The target was a protein from the archaeal family Sulfolobaceae that contains the N-terminal domain of the transcription regulator TrmB. Its binding site comprised helical stretches near the two ends of the chain, together with their adjoining loops.

Target sequence: MNYEINEKSFLLKRFLIVAYALSEADVDAFLRIVNSAEGKDVDSISSDLGISKSRASLILKKLSDAGLIEKQKSPVNKGGRPKFMYSVNKQELRSKLSRKALEVCQDLQGIVSSI

Starting minibinder, 85 residues: GLDEAVSFIEKLIANAKTPRQVQMLQLAAAVTILGSGASKREKKRGAKRIHEAVMRRLEQLGASEEKLEKARSHYRDLMEVIDNQ

Backbone model:
Amino acid sequence: MNYEINEKSFLLKRFLIVAYALSEADVDAFLRIVNSAEGKDVDSISSDLGISKSRASLILKKLSDAGLIEKQKSPVNKGGRPKFMYSVNKQELRSKLSRKALEVCQDLQGIVSSI
Amino acid sequence: GLDEAVSFIEKLIANAKTPRQVQMLQLAAAVTILGSGASKREKKRGAKRIHEAVMRRLEQLGASEEKLEKARSHYRDLMEVIDNQ
Repeated sequence: MNYEINEKSFLLKRFLIVAYALSEADVDAFLRIVNSAEGKDVDSISSDLGISKSRASLILKKLSDAGLIEKQKSPVNKGGRPKFMYSVNKQELRSKLSRKALEVCQDLQGIVSSI
Repeated sequence: GLDEAVSFIEKLIANAKTPRQVQMLQLAAAVTILGSGASKREKKRGAKRIHEAVMRRLEQLGASEEKLEKARSHYRDLMEVIDNQ
């Protein structure tokens, strides 16, 4: 696993970058949330990626605005400001990614036709 | 074969109207190269040709340094994936 770049992960990463205009950091954060059983908050993403909380917050907003992750208030944060948890519904995500892949294919067909 | 497909995509890239179209064609080329039955040597040759066309066209279109770096990162990762097939 650590010895090679997986073809599927390479293609998924490049698809997400093209389809959603994402940075590599955006994709890294997204995949960590997908692979998380309970989701991630801004502090976890900041720590995982080694970036500031403000940059992590901007990434999470971008991913949420794109519809790639879901945002939920945590009811268990009693001592301070409400925390948001970010997670994915995998069934909905698969459906969204499938539709986006169709859009990209249609865009490519348009390019070929313009020759 | 692979050589003919790469030549066709090179021509599409040369005529792309926007950096986004170049990015989409770069992805299509990667799918084509990785899915072919060609040798690693042939795949790497095709990947290099596509990368050169991508960079030339992005520069002609005035693409930002961020878009140029995305294209370089794509190429580095693709070459590594080909090596590991």

In the starting model, binder helix 2 lay across both stretches, from target Phe10 to Ile111. Helix 4 ran along the N-terminal stretch, including target Arg14, and helix 1 met target Ile115. All structures described here, and all gains, losses and neutral results, were estimated by computation rather than measured. Each round compared one swap in the binder with the incumbent, the best design up to that point.

Round 1 tested E80Q in helix 4, which was predicted to be harmless. Binder Glu80 had rested against target Ile5, whereas glutamine only grazed Ile5 and its neighbour Glu4. Neither the negative charge nor that packing appeared to matter much, and the starting design remained the incumbent.

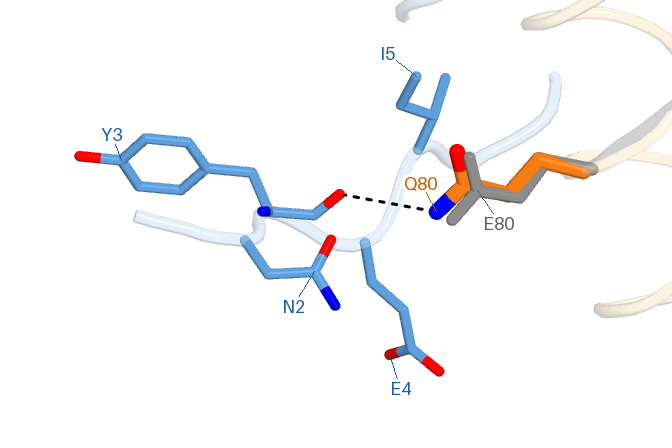
E80Q near target Glu4 and Ile5, with the old side chain in gray, the new one in orange and target residues in blue. The close-ups each come from a single predicted structure, whose polar contacts are dashed; the text counts only contacts that most of the models share.

In round 2, L27D in helix 2 was predicted to diminish binding sharply. Binder Leu27 had made only light contact with target Arg14 and Phe15, yet with aspartate the complex could not be modelled reliably. The cost of burying a carboxylate beside an aromatic ring may have outweighed any attraction to the arginine.

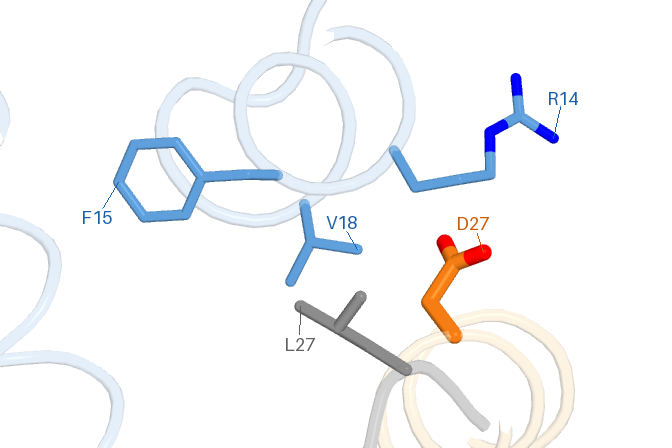
L27D beside target Arg14, Phe15 and Val18.

The helix 4 swap H74E ranked worse in round 3. Binder His74 had lain against target Arg14, and the glutamate variant had no well-defined placement. An acid might seem a natural partner for arginine, but the flat histidine ring possibly provided packing that an opposite charge could not replace.

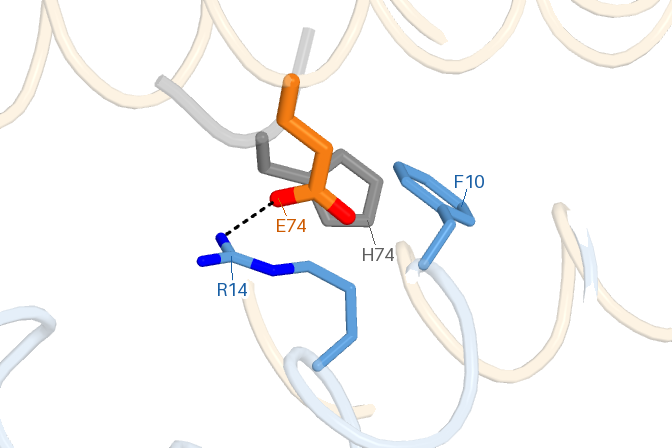
H74E with target Phe10 and Arg14.

Round 4 introduced R20Y in helix 2, and predicted affinity was much higher. Binder Arg20 had formed a hydrogen bond to the backbone of target Val18. Tyrosine instead packed against target Val18 and Asp107 and hydrogen-bonded to the latter. Nearby, binder Gln23 gained contact with target Val18, while binder Met24 exchanged target Leu108 for Val104. A rigid ring with a polar tip probably suited this junction of nonpolar and acidic surfaces, bridging the two stretches of the site. R20Y was carried forward.

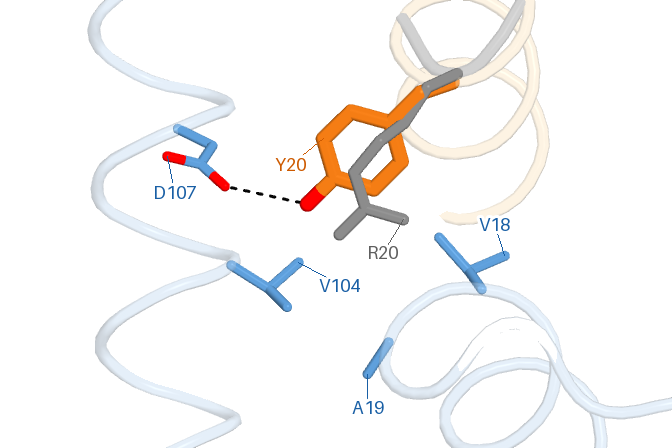
R20Y among target Val18, Ala19, Val104 and Asp107.

In round 5, V81R in helix 4 came out far behind in the prediction. Binder Val81 had sat against target Glu7 and Phe10, and no dependable arrangement emerged with arginine. Although the glutamate offered a possible salt bridge, a long, charged side chain was probably hard to accommodate beside the phenylalanine.

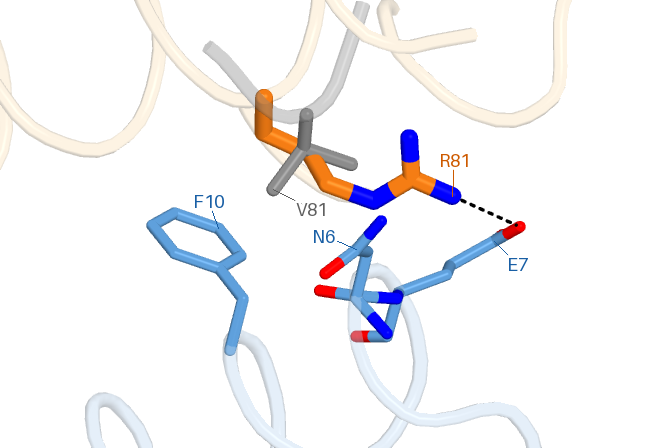
V81R near target Asn6, Glu7 and Phe10.

Predicted affinity was lower with L78V, the helix 4 swap of round 6. Both leucine and valine touched target Phe10, and binder His74 gained contact with that ring, so the contacts alone did not explain the decline. Valine's shorter reach or weaker preference for helices may have contributed.

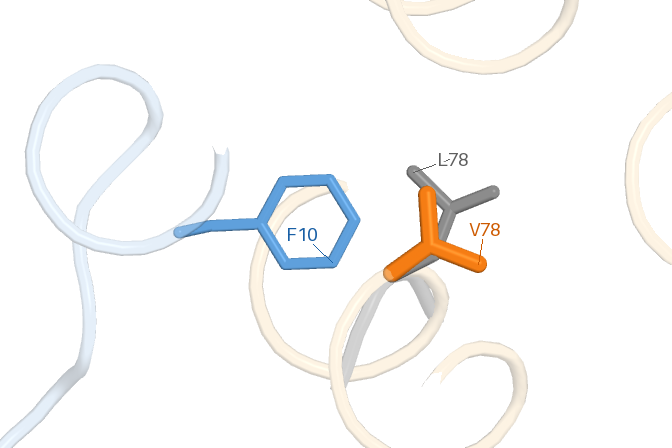
L78V beside target Phe10.

Round 7 placed M24Y in helix 2, a swap predicted to be very harmful. Binder Met24 had contacted target Val104, Asp107 and Ile111. Tyrosine kept the first two and added target Val18 and Leu108, but lost Ile111. Meanwhile, binder Tyr20 lost its packing with target Val18 and Asp107 and its hydrogen bond, suggesting that the two rings competed for space.

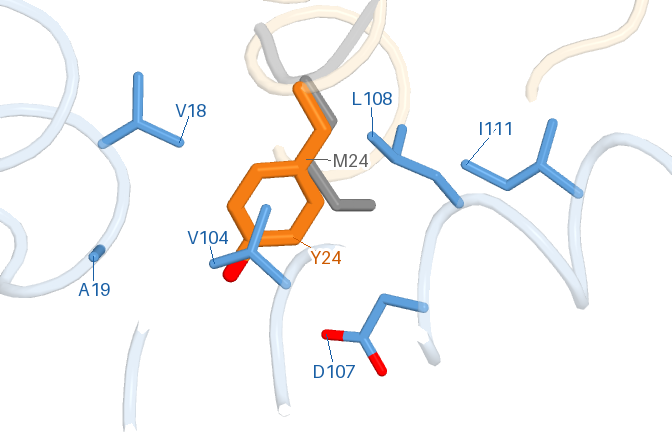
M24Y among target Val18, Val104, Asp107, Leu108 and Ile111.

V81M in helix 4 ranked far worse in round 8. Methionine preserved the valine's contact with target Phe10 but touched target Asn6 in place of Glu7. Since arginine had also fared badly, charge alone seemed an insufficient explanation, and the position more likely required a compact side chain.

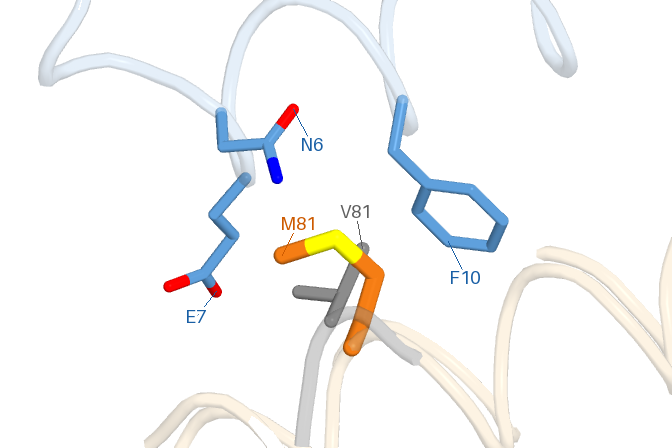
V81M with target Asn6, Glu7 and Phe10.

In round 9, K70L in helix 4 was predicted to boost binding. Leucine retained the lysine's packing against target Ile17 and its main-chain hydrogen bond to target Arg14, while giving up a hydrogen bond to the backbone of target Leu22. Binder His74 also gained contact with target Phe10. A nonpolar, helix-favoring residue beside the isoleucine was plausibly worth more than a bond from a flexible lysine. K70L joined R20Y in the incumbent.

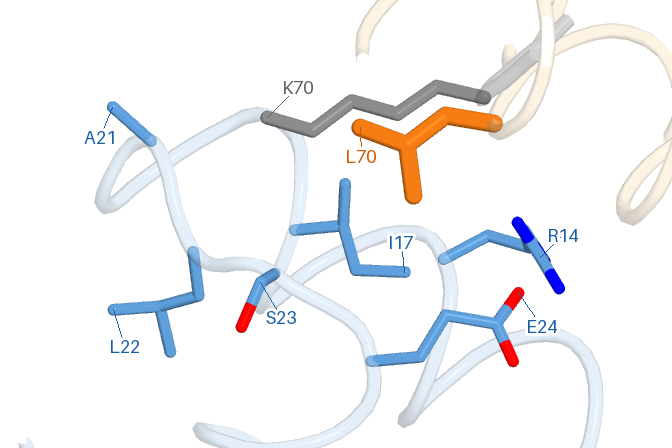
K70L near target Arg14, Ile17 and Leu22.

Round 10 examined S73Q in helix 4, which left predicted affinity about the same. Binder Ser73 had hydrogen-bonded to target Arg14 and Glu24. Glutamine simply leaned against that glutamate, while binder Leu70 picked up target Ser23. The added packing may have offset the lost bonds, and the incumbent kept its serine.

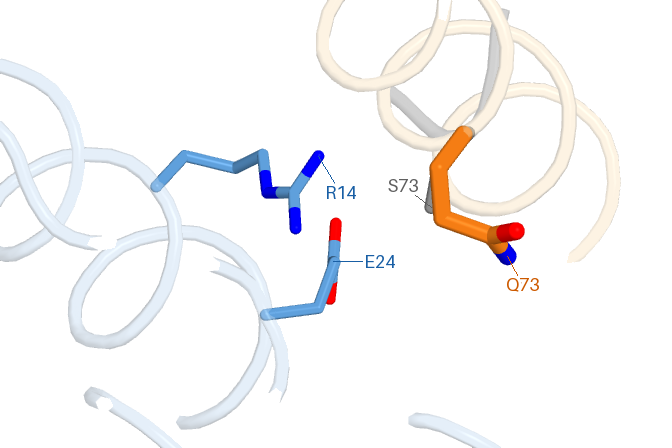
S73Q with target Arg14 and Glu24.

L34R in helix 2 was predicted to diminish binding greatly in round 11. Binder Leu34 had packed against target Glu7 and Phe10. Arginine formed a salt bridge with the glutamate and touched target Leu11, but no longer met the phenylalanine. The ion pair was apparently poor compensation for the loss of nonpolar cover over that ring.

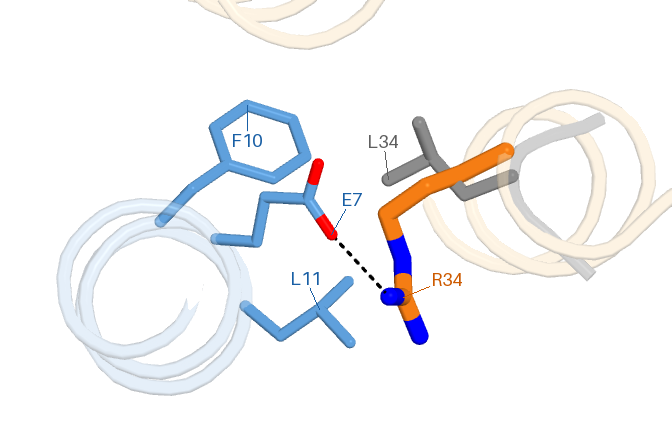
L34R beside target Glu7, Phe10 and Leu11.

In round 12, the helix 2 swap A30M ranked far worse. Binder Ala30 had been in direct contact with target Phe10, and the methionine variant could not be positioned with confidence. Where a methyl group already reached the target, a longer side chain probably had too little room.

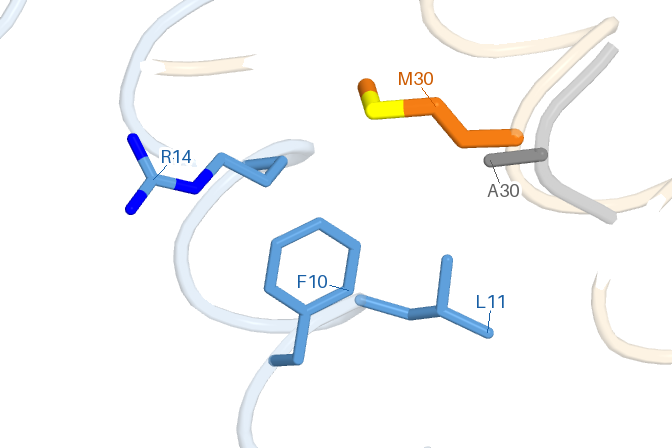
A30M near target Phe10, Leu11 and Arg14.

Round 13 tested L27I in helix 2, which came out behind in the prediction. In the incumbent, binder Leu27 rested on target Phe15. Isoleucine contacted target Arg14 and Val18 instead, and binder Val31 gained target Leu11. Branching closer to the backbone may have drawn the side chain away from a useful aromatic partner.

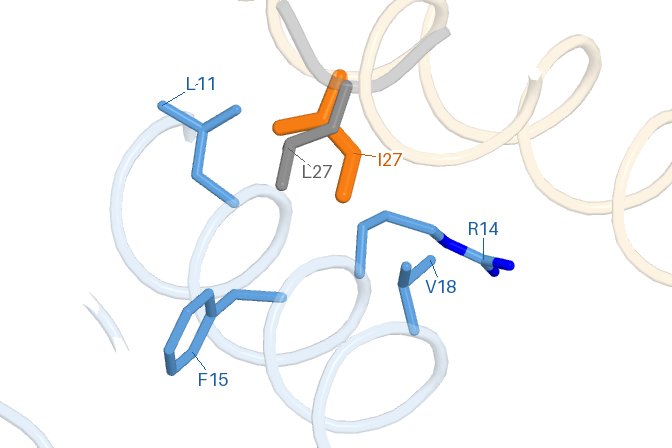
L27I among target Leu11, Arg14, Phe15 and Val18.

At the same position, L27F ranked level with the incumbent in round 14. Phenylalanine kept target Phe15 and added Leu11 and Arg14. Binder Ala28 and Leu34 gained target Leu108 and Leu11, respectively, while binder Met24 and His74 lost target Val104 and Phe10. Together with the aspartate and isoleucine results, this suggested that nonpolar contact with target Phe15 mattered more than wider coverage. Leucine was retained.

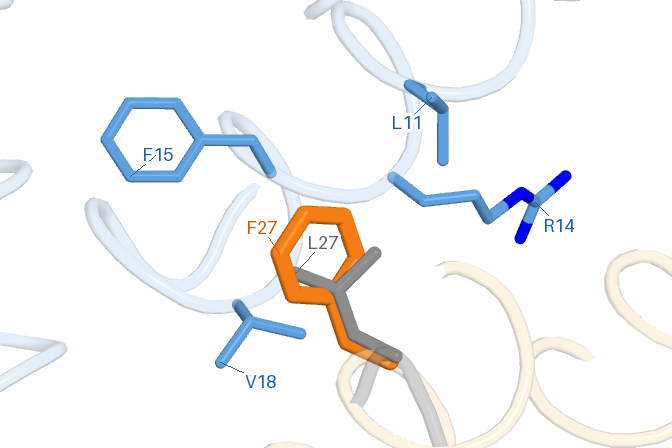
L27F with target Leu11, Arg14, Phe15 and Val18.

In round 15, L25Y in helix 2 was predicted to be harmful. Binder Leu25 had touched target Ile111, and tyrosine reached both that residue and target Leu108. The contacts gave no clear reason for the result, although a bulky ring bearing a hydroxyl may have suited this aliphatic patch less well.

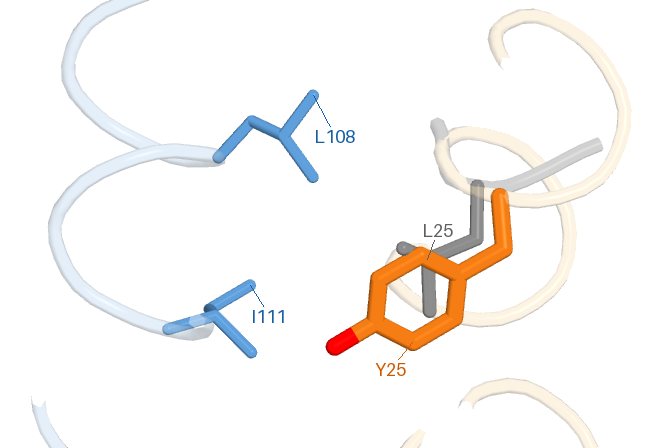
L25Y beside target Leu108 and Ile111.

The helix 4 swap E80D was predicted to be neutral in round 16 and was not adopted. The shorter aspartate lost the glutamate's packing against target Ile5 and made no persistent contact of its own. As with glutamine, the result implied that binder position 80 contributed little to the interface.

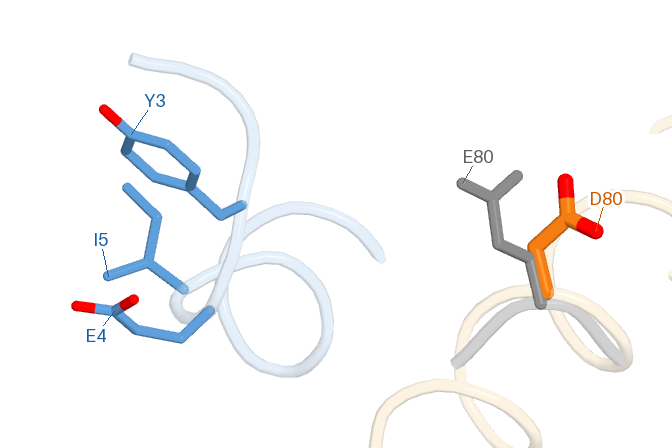
E80D near target Tyr3, Glu4 and Ile5.

Round 17 introduced L34Y in helix 2, and predicted affinity was lower. Tyrosine maintained the leucine's contact with target Glu7 and added a hydrogen bond to it, but lost target Phe10. Like arginine, it traded packing against the aromatic ring for a polar interaction, apparently at a net cost.

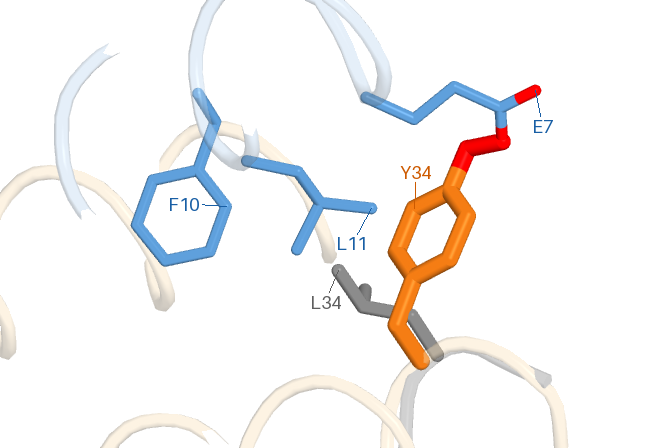
L34Y with target Glu7, Phe10 and Leu11.

In round 18, M24Y was tried on the incumbent that now included K70L, and it ranked far worse. Tyrosine again gained target Val18 and Leu108 while losing the methionine's contact with Ile111. Binder Tyr20 again lost its packing against target Val18 and Asp107, supporting the idea of crowding between rings one helical turn apart.

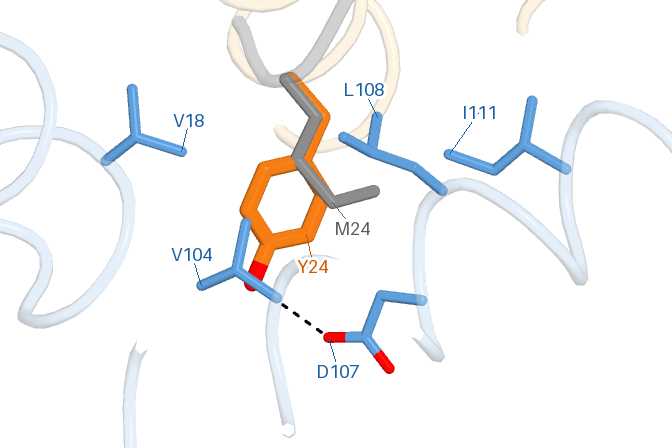
M24Y near target Val18, Val104, Asp107, Leu108 and Ile111.

Round 19 tested M24I in helix 2, which came out ahead in the prediction. Isoleucine kept the methionine's contacts with target Val104 and Ile111 and exchanged Asp107 for Leu108, which binder Ala28 now also touched. The compact, branched side chain thus had wholly nonpolar partners and, unlike tyrosine, seemed to fit without disturbing binder Tyr20. M24I was kept.

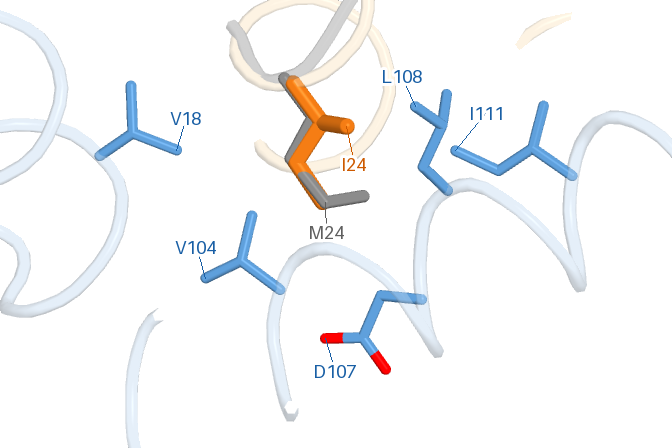
M24I among target Val18, Val104, Asp107, Leu108 and Ile111.

The best design overall combined R20Y, M24I and K70L. It ranked far better than the start, and its interface was predicted with confidence.

Final sequence: GLDEAVSFIEKLIANAKTPYQVQILQLAAAVTILGSGASKREKKRGAKRIHEAVMRRLEQLGASEEKLELARSHYRDLMEVIDNQ

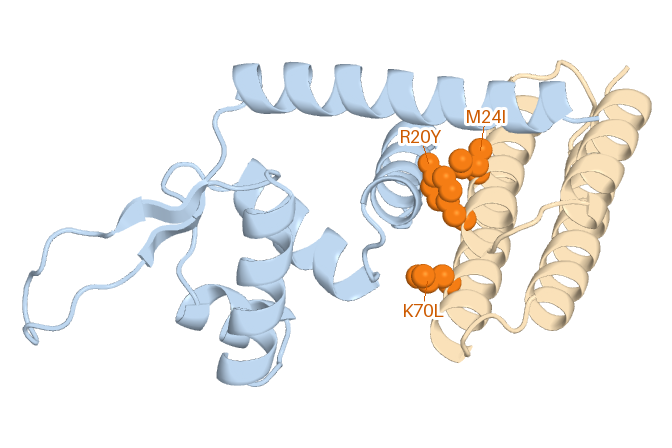
The whole final complex, with the target in pale blue, the binder in pale orange and the side chains from R20Y, M24I and K70L as orange spheres.

Overall, the predictions favored closely fitted nonpolar packing with a few well-placed polar groups. On binder helix 2, they preferred tyrosine at position 20 to bridge target Val18 and Asp107, and isoleucine at 24 with leucine at 25 for the patch of target Val104, Leu108 and Ile111. Binder position 27 accepted leucine or phenylalanine, both of which reached target Phe15. Around target Phe10, the favored binder residues were a small Ala30, a compact Val81 and the longer Leu34 and Leu78. Elsewhere on helix 4, leucine at 70 suited target Ile17 and histidine at 74 suited target Arg14, while positions 73 and 80 tolerated the polar alternatives tried. Binder Asp77 formed modelled salt bridges with target Lys13 and Arg14, and binder Phe8 and Leu12 covered target Ile115, but their importance went untested.

The predictions disfavored added bulk at binder positions 30 and 81, tyrosine at 24 or 25, acids at 27 or 74, and branching next to the backbone at 27 or 78. They also weighed against giving up packing on target Phe10 in exchange for a salt bridge or hydrogen bond to target Glu7.